Q: The target is an HPt domain-containing protein from Magnetospirillum: MSDDLPIDSEALARAEAALAALSKDYLSWAEADLVALRRALADRDWDGLHRIAHNTKGQAATFGYPLVSILAGRLCFLILTHGQPEPEQWRQAQALVDGIGRVLVGSLTGDGGEAGQQLLAELS

The starting binder is a nanobody: EVQLVESGGGLVQAGGFLRLSCELRGSTISTYRMAWFRQAPGKEREFVAGMLLGGFTYEFVKGRFTISRDNAKSTVYLQMSSLKPEDTAIYFCARAGKGPLSIKAEKYDYWGRGTQVTVSS

The two are predicted to dock like this:
């Protein structure tokens, strides 16, 4: 295995600037996904809920919101293990989507501190 | 000119209820994220509740306050129940800029003058 070439300072600066620009837009994208999740719940669209949750899970940790990835992952698991949801699954999905919103609205970045850990425990 | 006008504040006994109103003038309410904040004496403004596009809500005073809206009246409401002395504050209505709903007051571009809520024990 060959070693990686050293990264010059200009290439690193460009990469850092690109990541910063993407992070500026993330919260707007995440809110759009949150609205879409809430609509899927209102419409009882189980498959749509999964598609949106899967996308949400894949993006959030990269942009500093690992709690969103965790909650979206729990939502994906709920959907994949219950092909025909009963009222309890809809209540659980509602709670997880509300939790994602509380992380985003509350700006619970990283591990979310005490508030974030309490939220994860409440929704486990 | 966009203007937010709060009303409905006042003095109420602990355990009571109150409904605050916020009329958005000069624009339609349905296309904006709206929020309620409060500020107790000597404290920073604190997010209370907010509404996403599409009418979905988040309330941070768990189980006691509910945000709602009436698009025809361009009005958002805060229904407050089980009031406690620690809810005493000036309550502000705010409209978010183009960014997402947030607890950060800096994300809001229009603010009302506020309405006083005083809860006596």
């Amino acid at each position: 295995m060959s070693d990686d070439l050293p990264i010059d300072s200009e290439a690193l600066a460009r990469a850092e600037a690109a990541l910063a620009a993407l992070s500026k837009d993330y919260l707007s994208w995440a809110e759009a996904d949150l609205v879409a999740l809430r609509r899927a719940l209102a419409d009882r669209d189980w498959d749509g809920l999964h598609r949106i949750a899967h996308n949400t899970k894949g993006q959030a940790a990269t942009f500093g919101y690992p709690l969103v990835s965790i909650l979206a992952g729990r939502l994906c698991f709920l959907i994949l293990t219950h092909g025909q949801p009963e009222p309890e699954q809809w209540r659980q999905a509602q709670a997880l989507v509300d939790g994602i919103g509380r992380v985003l609205v509350g700006s619970l970045t990283g591990d979310g501190g005490e508030a974030g850990q309490q939220l994860l425990a409440e929704l486990s | 000119e966009v203007q937010l006008v709060e009303s409905g504040g006042g003095l109420v006994q602990a355990g009571g209820f109150l409904r605050l109103s916020c009329e958005l003038r000069g624009s339609t309410i349905s296309t904006y994220r709206m929020a309620w904040f409060r500020q107790a004496p000597g404290k920073e403004r604190e997010f209370v509740a907010g509404m996403l596009l599409g009418g979905f809500t988040y309330e941070f005073v768990k189980g006691r306050f509910t945000i709602s809206r009436d698009n025809a009246k361009s009005t958002v409401y805060l229904q407050m129940s089980s009031l406690k002395p620690e809810d005493t504050a000036i309550y502000f209505c705010a409209r978010a800029g183009k960014g997402p709903l947030s607890i950060k007051a800096e994300k809001y571009d229009y603010w009302g003058r506020g309405t006083q809520v005083t809860v006596s024990s």

Where do they meet?

A: On a mostly helical surface. All structures and binding changes here are computed predictions, not measurements, and nanobody numbering is sequential. The binder's CDR2 covers the target's L34, V35, R38 and R39 and reaches R102. CDR3 lies against the target's L27, E31, V105 and G106, while R33 in CDR1 forms a salt bridge with that E31. This design is the first template, the best so far, on which candidates are built.

Q: Does the candidate with L52→Q and F56→L represent an improvement in binding?

A: No, a predicted regression. In CDR2, L52 rests on the target's E31, L34 and V35, and F56 on its V35, R38 and R39. Adding polarity and removing a ring may weaken this cover, but the candidate has no reliable pose to confirm it.

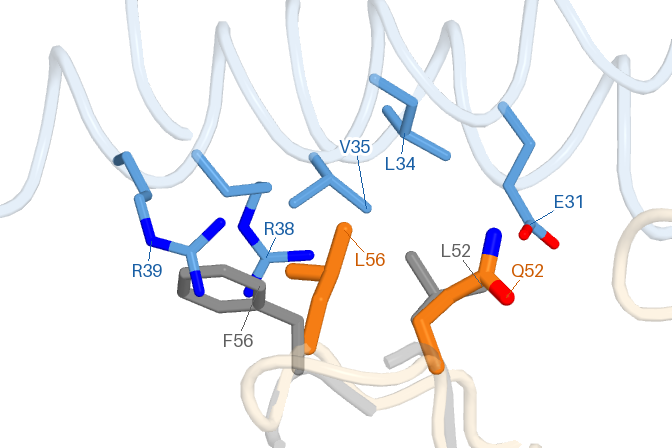
L52→Q and F56→L overlaid on the template's pose near target E31, L34, V35, R38 and R39, with old side chains gray, new ones orange and target residues blue. Here and below, any dashes link polar atoms that lie close in one sampled model; the discussion ignores those that don't recur across predictions.

Q: Do L52→I and Y58→L improve binding?

A: No, they make predicted binding worse. Y58 in CDR2 touches the target's L34, D98, G101 and R102 and hydrogen-bonds to its R38. Leucine cannot make that bond, and isoleucine reshapes position 52. With the placement uncertain, neither can be singled out.

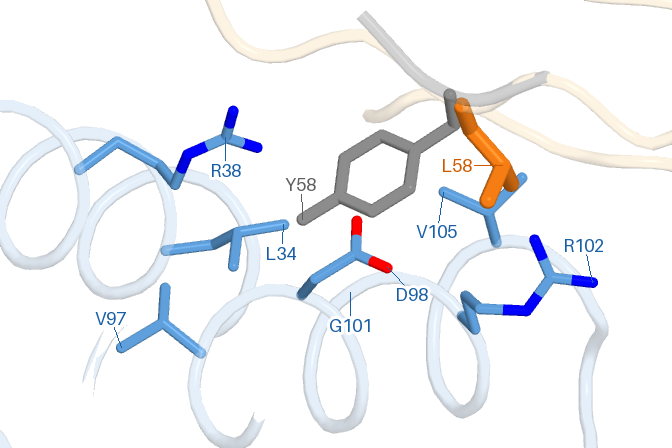
Y58→L overlaid on the template's pose near target L34, R38, G101 and R102.

Q: Is the binder improved by F56→S alone?

A: It appears not; predicted binding worsens. No clear pose emerges, but serine is probably too small to replace a ring spanning the target's V35 and two arginines.

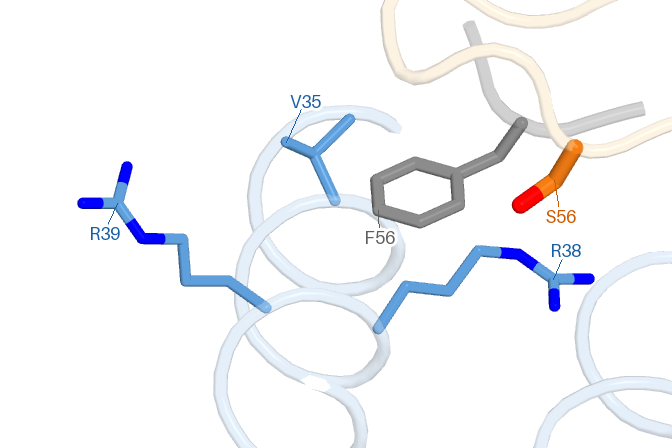
F56→S beside target V35, R38 and R39.

Q: Does P100→S represent an improvement?

A: No, a computed regression, with unresolved contacts. Proline sits against the target's L27 and E31 and stiffens CDR3, so serine may cost both packing and loop shape.

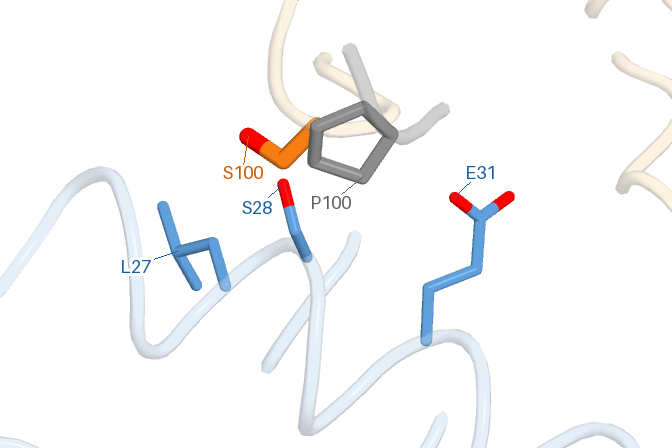
P100→S beside target L27, S28 and E31.

Q: Do Y58→I and I103→V improve binding?

A: Yes, greatly, in the prediction, and this becomes the template. I58 gives up tyrosine's hydrogen bond and broad reach to settle on the target's G101 and V105. In CDR3, V103 keeps isoleucine's packing on the target's V105 and G106 and its backbone-to-backbone bond with V105. The binder's E59 loses a backbone bond to target R102. Compact hydrophobic groups may fit better around V105, though the credit belongs to the pair.

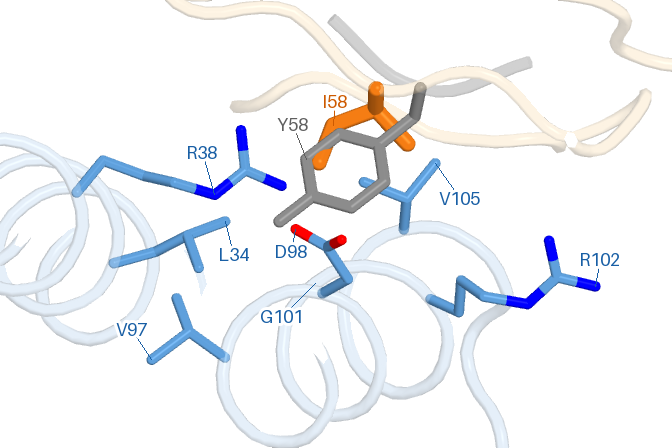
Y58→I among target L34, R38, G101, R102 and V105.

Q: Is the binder improved by L101→V and V103→L?

A: It appears not; modelled binding worsens sharply. Both CDR3 residues lean on the target's V105, and L101's backbone bonds to target E31. The substitutions stay hydrophobic, so shape may matter, although the new arrangement is unclear.

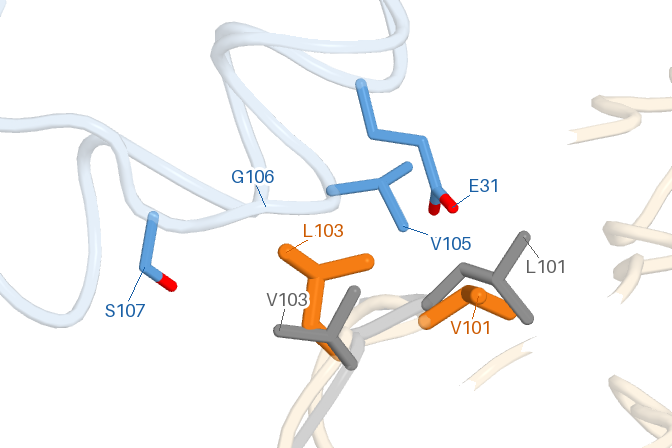
L101→V and V103→L overlaid on the template's pose near target E31, V105 and G106.

Q: Does L101→I with V103→I represent an improvement?

A: No, a large predicted regression. I103 keeps valine's contacts, and I101 still touches the target's V105, but its backbone bond to target E31 disappears. Branching close to the backbone may disturb position 101, though the extra bulk at 103 could also contribute.

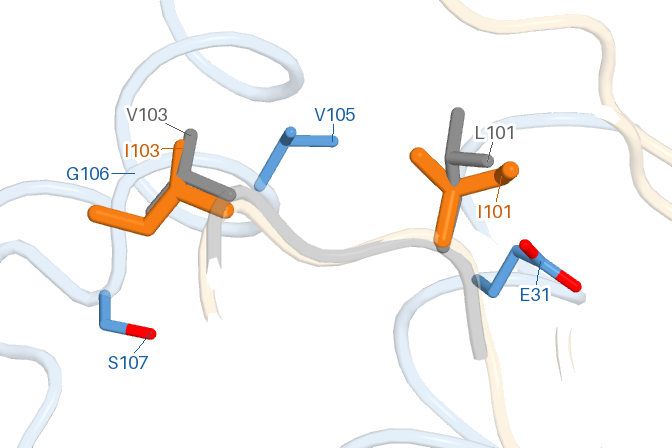
L101→I and V103→I beside target E31, V105 and G106.

Q: Do L53→F and E59→G improve binding?

A: No, they make computed binding worse. In CDR2, F53 presses on the target's V35, which leucine only grazes, while position 59 stays marginally in touch with target R102. These contacts don't explain the decline.

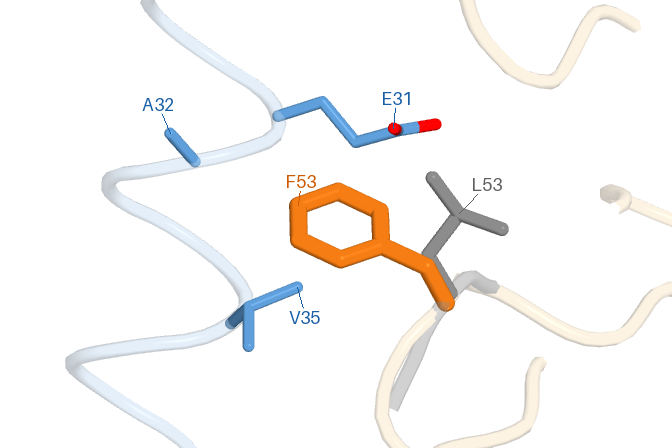
L53→F beside target E31, A32 and V35.

Q: Is the binder improved by L52→F and V103→I?

A: It appears not; predicted binding falls steeply, and the pose is uncertain. Both enlarge residues already packed against the target, at L34 and V35 for position 52 and at V105 and G106 for 103, so crowding is plausible.

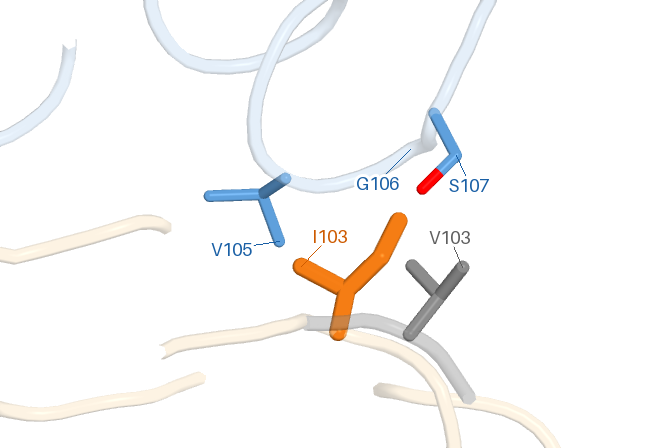
V103→I overlaid on the template's pose near target V105, G106 and S107.

Q: Does L53→V with P100→G represent an improvement?

A: No, a large modelled regression, without a dependable pose. L53 only brushes the target's V35, whereas P100 now lies against its L27, S28 and E31. Glycine removes that packing surface and loosens the loop, making it the likelier cause, especially given the earlier serine result.

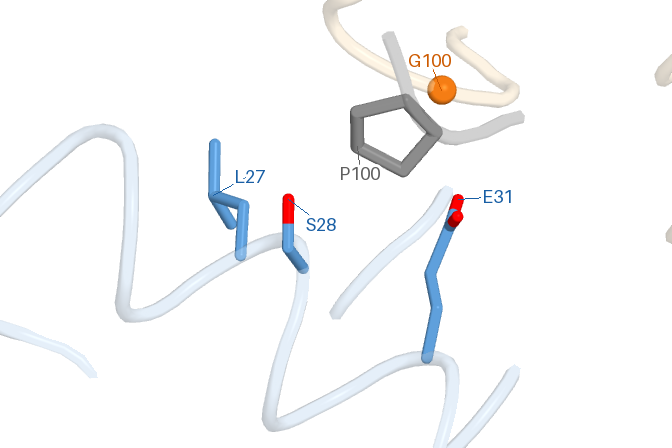
P100→G beside target L27, S28 and E31.

Q: Does S102→N improve binding?

A: Yes, by the prediction, and it joins the template. This CDR3 serine scarcely reaches the target's V105 and S107. Asparagine's longer amide side chain allows a hydrogen bond to S107, in a target loop, which probably explains the gain.

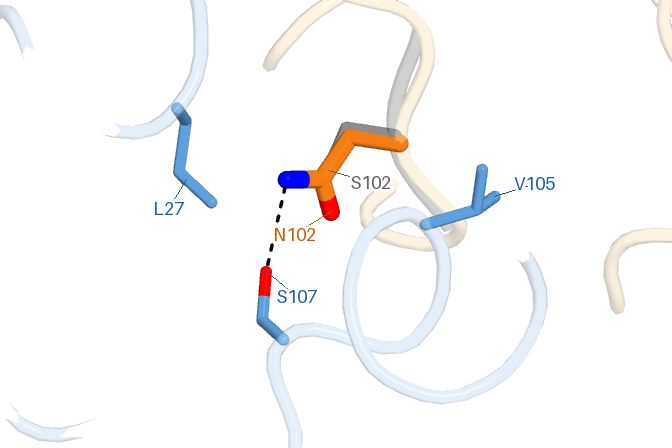
S102→N near target L27, V105 and S107.

Q: Is the binder improved by L52→K?

A: It appears not; expected binding becomes much worse. Lysine might seem a partner for the target's E31, but leucine also covers the target's hydrophobic L34 and V35, where a charge is probably costly. No trustworthy pose shows where the lysine goes.

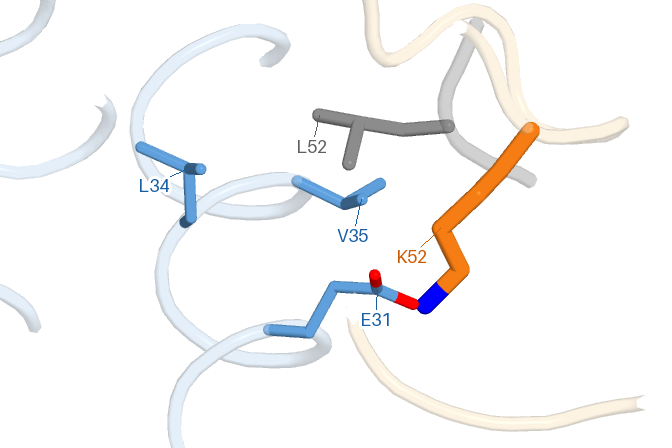
L52→K overlaid on the template's pose near target E31, L34 and V35.

Q: Does L52→G with F56→Y represent an improvement?

A: No, a large predicted regression. G52 keeps only a faint touch on the target's E31. Y56 shifts toward the vacated space, packing on the target's E31, L34 and V35 and hydrogen-bonding to E31, but leaves its R38 and R39. The binder's L101 also loses its backbone bond to E31. Filling one gap seems to open another.

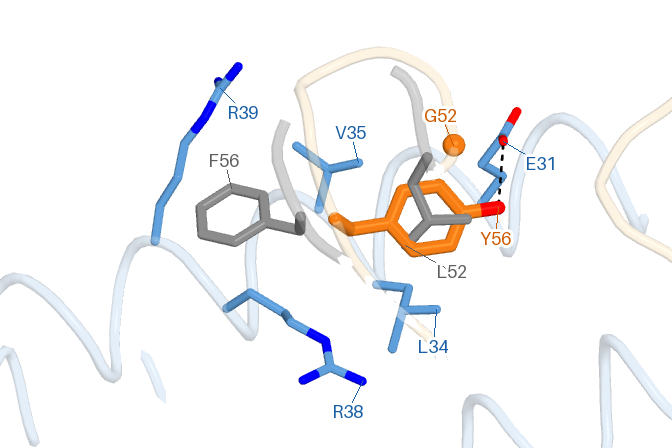
L52→G and F56→Y among target E31, L34, V35, R38 and R39.

Q: Do G54→E and G99→N improve binding?

A: Yes, computed binding improves, and both enter the template. Neither glycine has a lasting target contact. E54 in CDR2 now packs on the target's V35 and forms a salt bridge with its R39, and the binder's E59 regains its backbone bond to target R102. N99 in CDR3 still makes no steady contact. The charge pair is the likelier explanation, but it isn't tested alone.

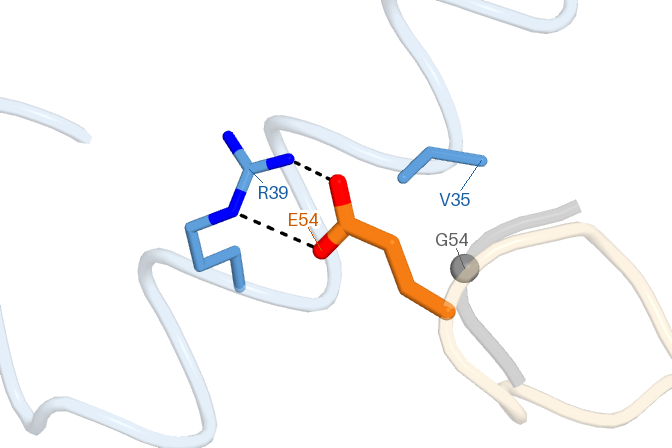
G54→E beside target V35 and R39.

Q: Is the binder improved by E54→W and L101→Y?

A: It appears not; predicted binding drops sharply. Tryptophan cannot keep the salt bridge with target R39, and tyrosine adds bulk where the binder's backbone bonds to target E31. Either could be responsible, as the pose is unresolved.

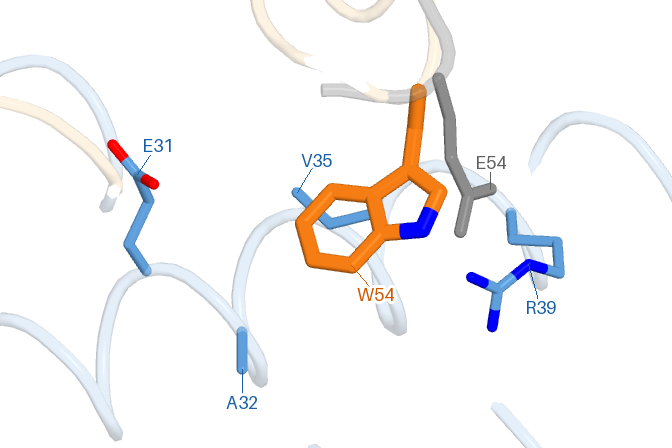
E54→W overlaid on the template's pose near target E31, V35 and R39.

Q: Does L52→F with T57→F represent an improvement?

A: No, a large computed regression. In CDR2, T57 bonds through its backbone to the target's R38, and L52 fits against its E31, L34 and V35. Two added rings may distort the loop, though no firm placement shows this.

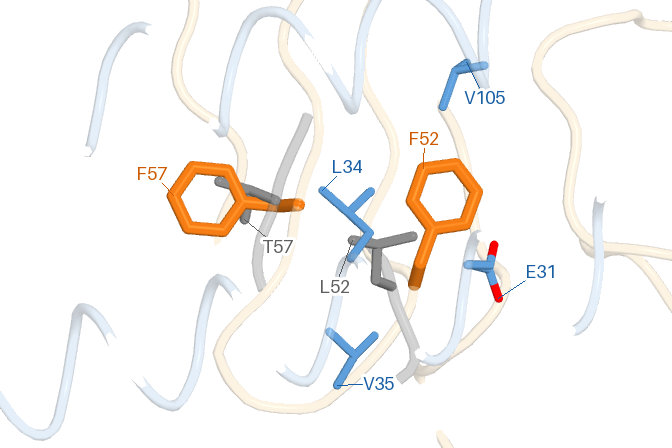
L52→F and T57→F overlaid on the template's pose near target E31, L34, V35 and V105.

Q: Which design is best overall?

A: The one carrying G54→E, Y58→I, G99→N, S102→N and I103→V. Its modelled interface is confident, and its predicted binding is far better than at the start: EVQLVESGGGLVQAGGFLRLSCELRGSTISTYRMAWFRQAPGKEREFVAGMLLEGFTIEFVKGRFTISRDNAKSTVYLQMSSLKPEDTAIYFCARAGKNPLNVKAEKYDYWGRGTQVTVSS

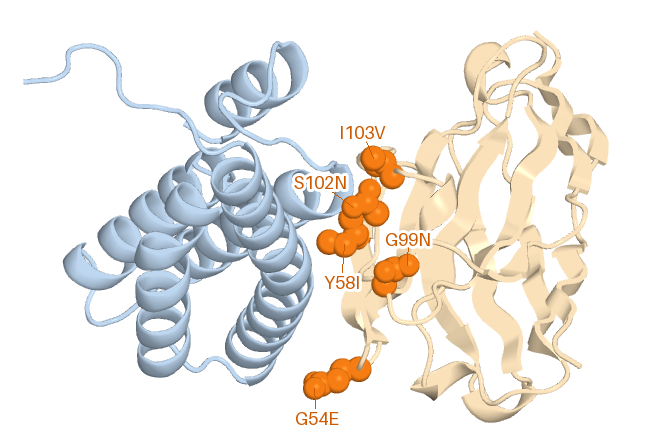
The final complex, with target pale blue, binder pale orange and side chains that differ from the start as orange spheres.

Q: What does this target want from a binder?

A: The predictions favor two closely fitted hydrophobic patches with polar partners around them. Over the target's L34 and V35, they favor leucine at binder position 52 and phenylalanine at 56. Around the target's V105, they favor compact I58 and V103 beside framework F47 and F60. In CDR3, P100 covers the target's L27, and L101 supplies a backbone bond to its E31.

The polar partners are binder R33 for target E31, E54 for target R39, N102 for target S107, and framework K62, which forms a salt bridge with target E122 in the final model. The backbones of binder T57, E59 and V103 bond to target R38, R102 and V105 respectively.

The predictions argue against a charge at 52, a tiny side chain at 56 and losing the proline at 100. Every candidate replacing L52 or L101 fares worse, even with similar side chains, although most carry a second substitution. The better openings seem to be small residues at the rim, where a longer polar side chain can reach an unused partner.